Reshaping an antibody against a DUF3310 protein

A helical tyrosine, set among charged side chains, marks the site addressed here on a DUF3310 domain-containing protein from an unclassified Mesorhizobium. The binder was an antibody Fv. All structures and binding effects described here were computed, and none was measured.

Target sequence: MTSKQESKWTAFAAKVAAHIRDYVIPQYGDEGEEPAQEYDARDCVEQSKRYLARFGKSQRPGEEHRDLLKAAHWIQKAFDRLPEKRNG

Starting antibody: VH: EVQLVESGGGVVQPGGSLRLSCVASGFTFSNSSMNWVRQAPGKGLEWVAFVKHGGNKKYYAESVRGRFTISRDDSKNTVFLQMDSLRPEDTAIYYCAKEPEFLPYGGPFLYLDHWGQGTLVTVSS VL: QSALTQPASVSGSPGQSITISCTGTTSDLGEENDVSWYQQHPGKAPKAIIFDDDMRPSGISNRFSGSKFGNTASLTISGLQAEDEADYYCAAHLPNFRTLFGGGTKVTVL

Co-folded model of the target and the binder:
Amino acid sequence: MTSKQESKWTAFAAKVAAHIRDYVIPQYGDEGEEPAQEYDARDCVEQSKRYLARFGKSQRPGEEHRDLLKAAHWIQKAFDRLPEKRNG
Amino acid sequence: EVQLVESGGGVVQPGGSLRLSCVASGFTFSNSSMNWVRQAPGKGLEWVAFVKHGGNKKYYAESVRGRFTISRDDSKNTVFLQMDSLRPEDTAIYYCAKEPEFLPYGGPFLYLDHWGQGTLVTVSS
Amino acid sequence: QSALTQPASVSGSPGQSITISCTGTTSDLGEENDVSWYQQHPGKAPKAIIFDDDMRPSGISNRFSGSKFGNTASLTISGLQAEDEADYYCAAHLPNFRTLFGGGTKVTVL
């Protein structure tokens, strides 16, 4: 049985994955090929903050959803680039 | 009021060196990444070099890599461009340009929000 | 070359709208890269007029608008005025901390 909160996260994660498949991979390639591989975890957090700061300021409909998807992807990159030692 | 004032341009022979300075005021310099952008006479803009806020990441256009060095001194609100092994094709107006301040609660996207007036570098024999 | 491609010139009459295109590769102009636009009057430093594809810095007229679709960014100037006569450059902000400029477009007001 999947809780309501877990189901909502799964649906959101599918939208993030679709953004990666449809835009990121065609533009930069997959992990190990992308230009942002030089970014450390702090750089990735800064990128996420940029998209969150943009939220609600774009003149185009739909940009708020795209900003959240981009921010989420950069947060995942930041998480993966932290030291693994005691990440629970 | 944000101001960026470049200096150090001049006439130099091929193979020579120059050091450009850009003194900043009106913003928290240590929170802004800094760029040099050049424009050859009658030509378009060409990005030259970048130094991140905090000063530990630097990047260069391929055309100048190994010859130019960007640096910053946050205590003097100054960014520098050391130009060695100069070539005639380096002849240009060199602009200092800043990115928006990076603030703790987030900041705007990357762009060059303020530019200096430029300093002319002429490399000729 | 890897520069972004802009038309060399665009012209219009006062009060008309004009659009300047900026094209590049998916790597340079895809969804993940932000585009900015710069105006440069003769003998002057460039000035930012658009960032994040479609946002205006404070003090920039709403006659300037930006958009991006596919690998093409566009700058539209509506209500064209004599003071809009200048050179215009697009720039892509690449994820490796680099900036890539277009070749520039001269706008002439007839």
């Amino acid at each position: 049985m999947t809780s309501k909160q877990e189901s909502k996260w799964t649906a959101f994660a599918a939208k993030v994955a679709a953004h990666i498949r449809d835009y990121v991979i065609p533009q930069y390639g997959d992990e190990g090929e992308e230009p942002a591989q030089e970014y450390d975890a702090r750089d990735c957090v800064e990128q996420s903050k940029r998209y969150l700061a943009r939220f609600g300021k774009s003149q185009r409909p739909g940009e708020e959803h795209r900003d959240l998807l981009k921010a989420a992807h950069w947060i995942q990159k930041a998480f993966d680039r932290l030291p693994e030692k005691r990440n629970g | 009021e944000v101001q960026l004032v470049e200096s150090g341009g001049g006439v130099v022979q091929p193979g020579g060196s120059l050091r450009l300075s850009c003194v900043a005021s009106g913003f928290t310099f240590s929170n802004s990444s800094m760029n040099w952008v050049r424009q050859a006479p009658g030509k378009g803009l060409e990005w030259v070099a970048f130094v991140k806020h905090g000063g530990n990441k630097k990047y260069y256009a391929e055309s100048v890599r190994g010859r130019f060095t960007i640096s910053r001194d946050d205590s003097k609100n100054t960014v520098f461009l050391q130009m060695d092994s100069l070539r005639p094709e380096d002849t240009a107006i060199y602009y200092c340009a800043k990115e928006p301040e990076f603030l703790p609660y987030g900041g705007p996207f990357l762009y060059l929000d303020h530019w200096g007036q430029g300093t002319l570098v002429t490399v000729s024999s | 070359q890897s520069a972004l491609t802009q038309p060399a010139s665009v012209s219009g009459s006062p009060g008309q709208s004009i659009t300047i295109s900026c094209t590049g590769t998916t790597s340079d102009l895809g969804e993940e890269n932000d585009v900015s636009w710069y105006q440069q009057h003769p003998g002057k430093a460039p000035k930012a007029i658009i960032f994040d594809d479609d946002m205006r810095p404070s003090g920039i007229s709403n006659r300037f608008s930006g958009s991006k679709f596919g690998n093409t960014a566009s700058l539209t100037i509506s209500g064209l005025q004599a003071e809009d006569e200048a050179d215009y450059y697009c720039a892509a902000h690449l994820p490796n901390f680099r900036t890539l400029f277009g070749g520039g477009t001269k706008v002439t007001v007839l």

Antibody residues carry H: or L: for the heavy or light chain, and target residues have no prefix. Numbering runs sequentially along each chain and follows no antibody scheme.

In the starting model, CDR-L1 and CDR-L3 met that tyrosine, Y28. CDR-H2 faced the acidic E38, D40, D43 and E46, while CDR-H3 and CDR-L2 lay along a basic stretch from K49 to K57. Each trial was built on, and compared with, the best design so far, called the incumbent.

The first trial paired H:F102M with H:P104D in CDR-H3, and predicted affinity was higher. The phenylalanine had rested against E46 and K49, whereas the flexible methionine touched E46. Position 104 went from grazing K49 to making no steady contact. These contacts did not explain the gain or show which swap produced it. Both were kept.

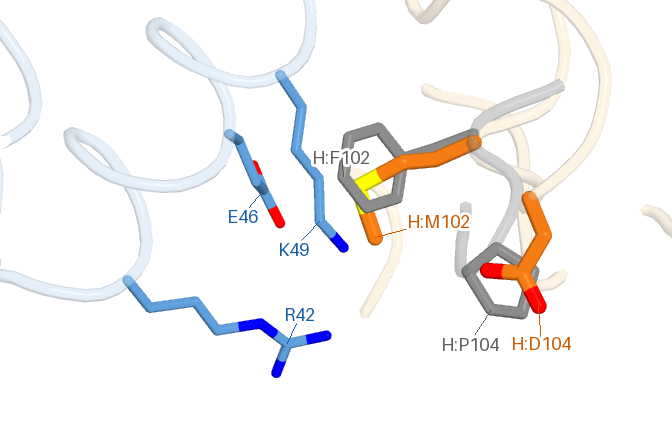
H:F102M and H:P104D near R42, E46 and K49, with old side chains gray, new ones orange and target residues blue. Dashes in these pictures mark polar contacts in a single prediction; a bond that most other predictions lack is treated as absent in the text.

L:M55Q, in CDR-L2, was predicted to boost binding. Methionine had only leaned on K57, but glutamine did so while also hydrogen bonding to its backbone. An amide of similar length probably suited this polar loop better, and the swap joined the incumbent.

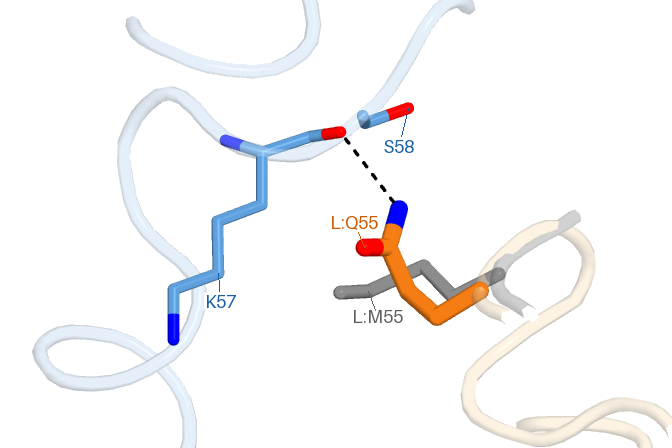
L:M55Q beside K57 and S58.

With H:K57R in CDR-H2, the design ranked far lower. Arginine preserved the salt bridges to D40 and D43 and added a hydrogen bond to the E38 backbone, but lost the lysine's close packing against D43. The broader guanidinium group may have fitted poorly, although the contacts hardly accounted for so large a drop. Lysine stayed.

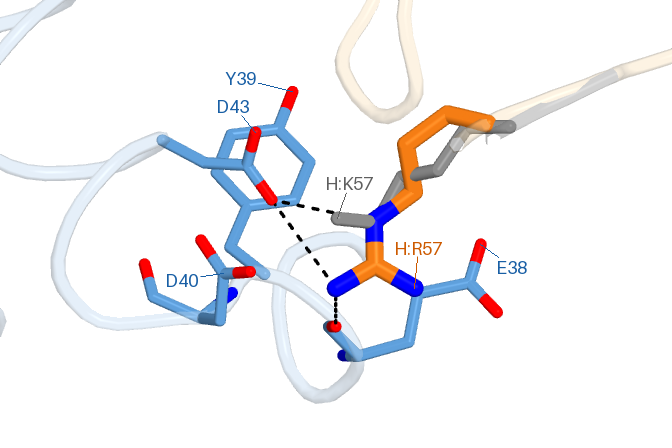
H:K57R with E38, Y39, D40 and D43.

Next came H:M102Y, which ranked far lower. Methionine had lain against E46, but the tyrosine variant yielded no reliable model of the complex, so no structural cause could be assigned. The swap was dropped.

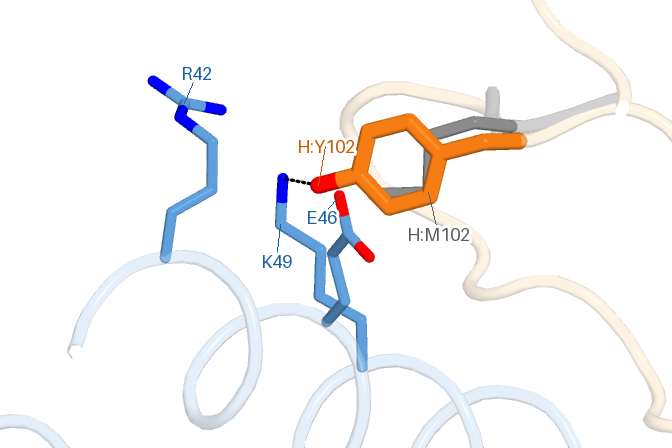
H:M102Y near R42, E46 and K49.

L:P95L, in CDR-L3, gave higher predicted affinity. Leucine retained the proline's nonpolar contacts with Y28 and P35 and added a main-chain hydrogen bond with A36. Unlike proline, leucine has a backbone NH to donate, which may explain the benefit. CDR-L1 also traded some bonds to Q27 for bonds to Y28. This design became the incumbent.

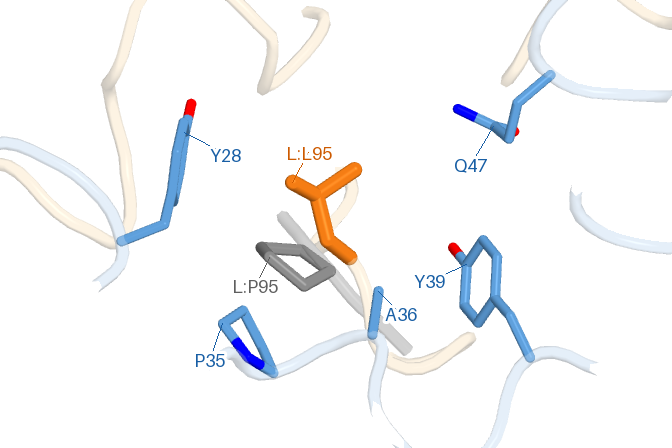
L:P95L among Y28, P35, A36, Y39 and Q47.

Shortening a CDR-L1 acid with L:E31D left predicted affinity about the same. Aspartate kept the backbone hydrogen bonds to Q27 and Y28 and the salt bridge to K70, and exchanged packing against K70 for a bridge to R66. Either acid apparently served, and the incumbent stood.

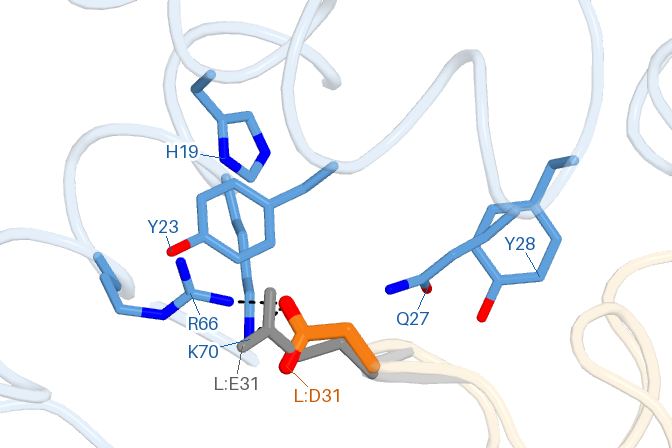
L:E31D near Q27, Y28, R66 and K70.

The following trial combined H:G106R, L:E31D and L:D52Q, and it ranked higher. The glycine had only brushed K49 and A53, while the arginine hydrogen bonded through its backbone to K57. Nearby, H:P108 gained a backbone bond to R50 and H:F109 settled against A53. L:Q52 replaced a salt bridge to R54 with simple packing, and L:D34 lost its bridges to R50 and R54.

Since L:E31D alone had been neutral, the gain probably involved one or both of the other swaps, perhaps through a better seating of CDR-H3. All three were carried forward.

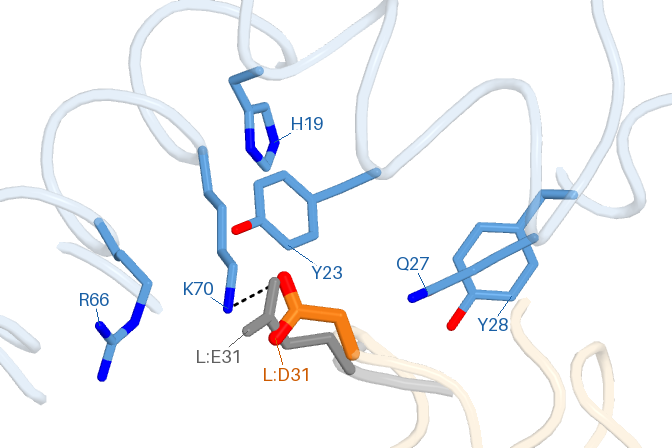
L:E31D with Q27, Y28, R66 and K70.

H:H53R, H:M102Y and H:L103V together made little difference to the ranking. Arginine turned the histidine's hydrogen bond with E46 into a salt bridge, tyrosine stayed against E46 and hydrogen bonded to K49, and position 103 remained without steady contact. Losses elsewhere, including the H:Y59 bond to E38, may have offset this. The swaps were not kept, but they showed that tyrosine could fit at 102 in another setting.

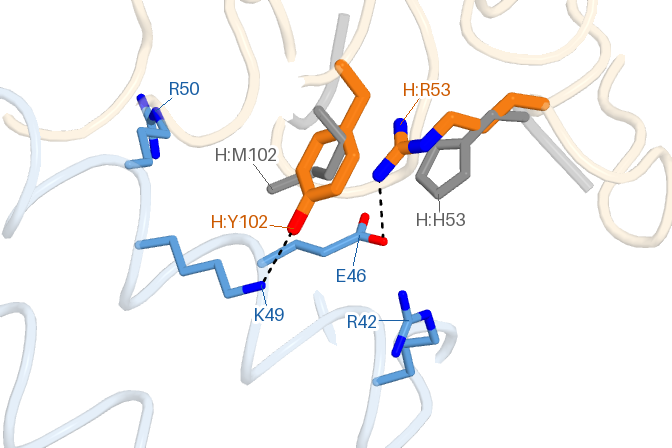
H:M102Y and H:H53R near R42, E46, K49 and R50.

Predicted binding was essentially unchanged by L:D28N. Neither side chain held a steady contact with the target, so this CDR-L1 charge seemed to matter little. Aspartate remained.

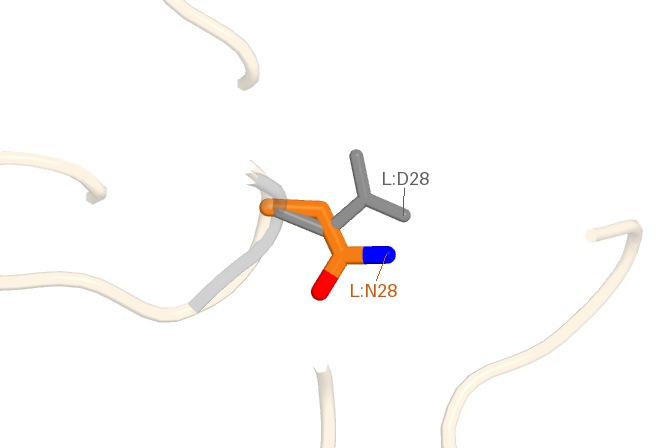
L:D28N, with no target residue close enough to draw.

A trial of L:G30A, L:D53L and L:L95F was predicted to diminish binding sharply. Alanine pressed against Y28, which glycine had merely skimmed, and position 53 lost a faint contact with R60. Phenylalanine reached W74 and still touched Y28, but gave up P35 and the bond with A36. Crowding around Y28 was a plausible cause, though no single swap could be blamed. All were discarded.

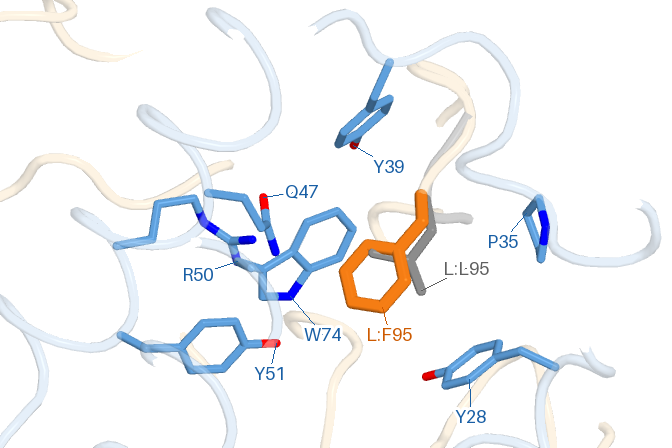
L:L95F near Y28, P35, Y39 and W74.

Predicted affinity was also much lower with H:K57Y, H:G107K and L:L95I. Tyrosine lay against E38 but could not replace the salt bridges to D40 and D43, and the new lysine found no steady partner. Isoleucine touched Y28 and W74 and bonded through its backbone to Y39, leaving P35 and A36. The antibody shifted on the target, and H:K52 and H:H53 both let go of E46. With several anchors disturbed at once, the cause could not be isolated. The incumbent was retained.

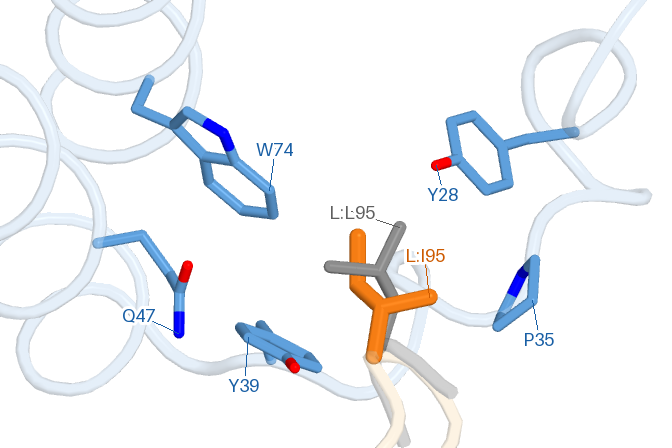
L:L95I near Y28, P35, Y39 and W74.

On its own, L:G30D ranked far lower. Aspartate gained a hydrogen bond to Y28, where glycine had made only glancing contact. However, neighboring L:D31 now sat near the like-charged E63, and backbone bonds from H:R106 and H:P108 disappeared. Glycine may give this loop room or flexibility that a side chain removes, which would also fit the earlier alanine variant. Glycine stayed.

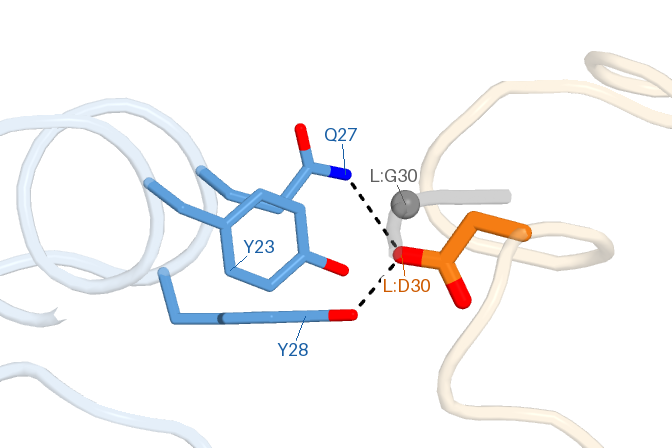
L:G30D beside Y23, Q27 and Y28.

Pairing H:H53R with L:D54S lowered predicted affinity greatly. Arginine again formed a salt bridge with E46, while serine lost the aspartate's slight contact with R60. H:F109 left A53, and CDR-H3 lost backbone bonds to R50 and K57. Arginine had been tolerated in an earlier combination, so the loss of an acid near R60 was a suspect, though an unproven one. Neither swap was adopted.

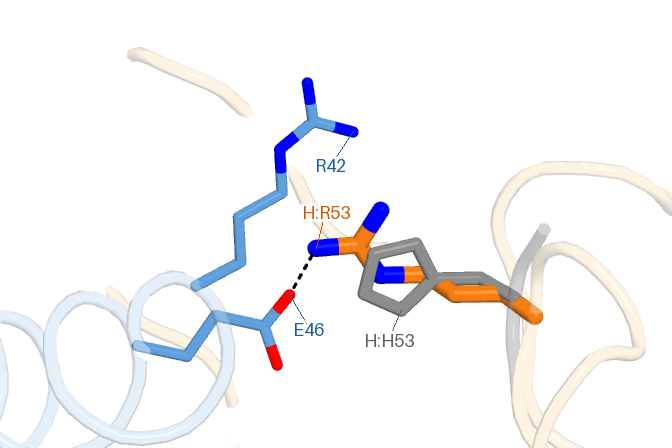
H:H53R near R42 and E46.

The set H:Y59R, H:L110M and L:L95F ranked well below the incumbent, a large drop. Arginine made a salt bridge with E38 in place of the tyrosine's hydrogen bond and packing. Methionine only grazed Q47 and R50, whereas leucine had sat firmly against R50. Phenylalanine spread across Y28, P35, A36, Y39 and W74, yet again lacked the main-chain bond with A36. Its wider reach did not rescue the set, which was rejected without singling out a culprit.

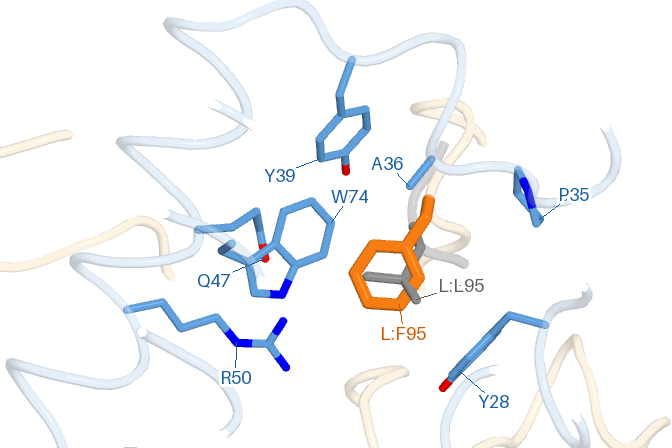
L:L95F among Y28, P35, A36, Y39 and W74.

For H:F109L, predicted affinity held roughly level. The ring had covered A53 and R54, while leucine made no steady contact. New packing of H:P108 against E46 and R50 may have compensated. Phenylalanine was retained, though it appeared dispensable.

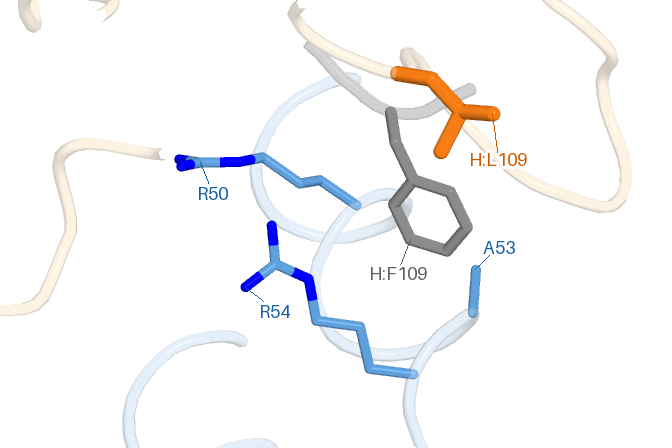
H:F109L near R50, A53 and R54.

H:G55E with H:M102Y ranked about even with the incumbent. Position 55 had no steady target contact before or after, and tyrosine only brushed E46, where methionine had met both E46 and K49. The large penalty seen for H:M102Y alone again failed to recur, suggesting that it depended on the surrounding sequence. Neither swap was kept.

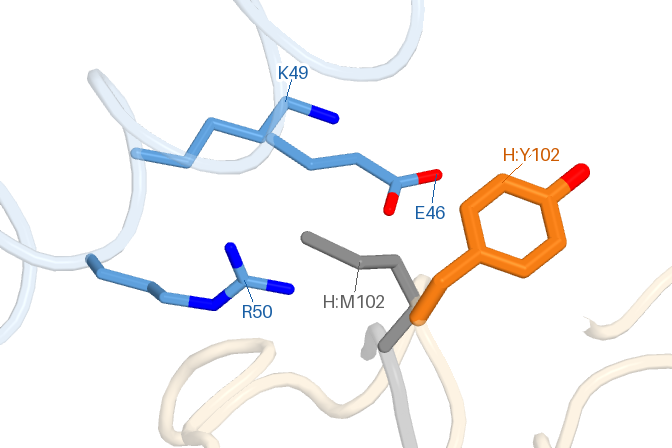
H:M102Y near E46, K49 and R50.

H:H53Y produced no appreciable change in predicted binding. Tyrosine hydrogen bonded to E46, as histidine had, and added some packing there, while H:R106 lost its bond to K57. Either donor seemed adequate, and histidine stayed.

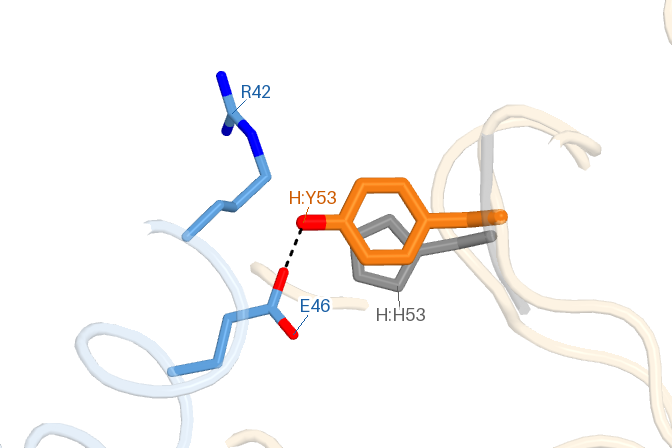
H:H53Y beside R42 and E46.

The best design overall carried H:F102M, H:P104D, H:G106R, L:E31D, L:D52Q, L:M55Q and L:P95L. It ranked far higher than the start, and its interface was predicted with confidence.

Final antibody: VH: EVQLVESGGGVVQPGGSLRLSCVASGFTFSNSSMNWVRQAPGKGLEWVAFVKHGGNKKYYAESVRGRFTISRDDSKNTVFLQMDSLRPEDTAIYYCAKEPEMLDYRGPFLYLDHWGQGTLVTVSS VL: QSALTQPASVSGSPGQSITISCTGTTSDLGDENDVSWYQQHPGKAPKAIIFQDDQRPSGISNRFSGSKFGNTASLTISGLQAEDEADYYCAAHLLNFRTLFGGGTKVTVL

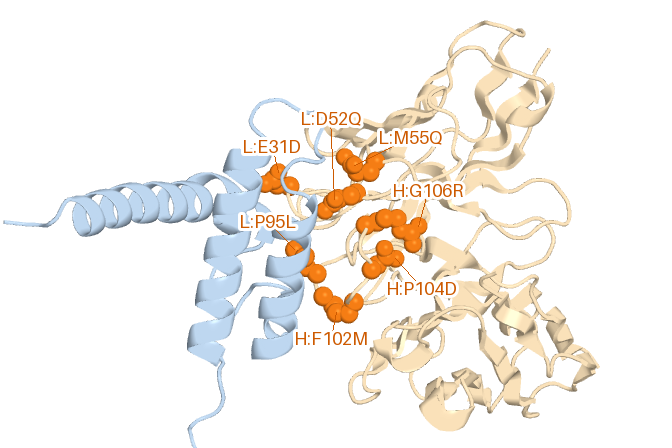
The final complex, with the target pale blue, the antibody pale orange and side chains that differ from the start shown as orange spheres.

Around Y28, the predictions favored leucine at L:95, touching Y28 and P35 while bonding to the A36 backbone, and glycine at L:30. They accepted either acid at L:31 facing K70. In the final model, L:E32 also hydrogen bonded to Y51 and W74, and L:F97 lay against E38, Y39 and D43, though neither was varied.

On the acidic patch, the favored design used lysines at H:52 and H:57, a hydrogen bond donor at H:53 for E46, and tyrosine at H:59 for E38. Along the basic stretch, it placed methionine at H:102, leucine at H:110 against R50, and CDR-H3 backbone bonds to R50 and K57. Glutamine was preferred to methionine at L:55, although its bond to K57 was not among the final model's contacts.

The predictions argued against arginine at H:57 and aspartate at L:30. Less directly, since these appeared only in combinations, they discouraged phenylalanine or isoleucine at L:95, tyrosine at H:57 and removal of the acid at L:54. An added salt bridge or hydrogen bond was not in itself enough to raise predicted affinity.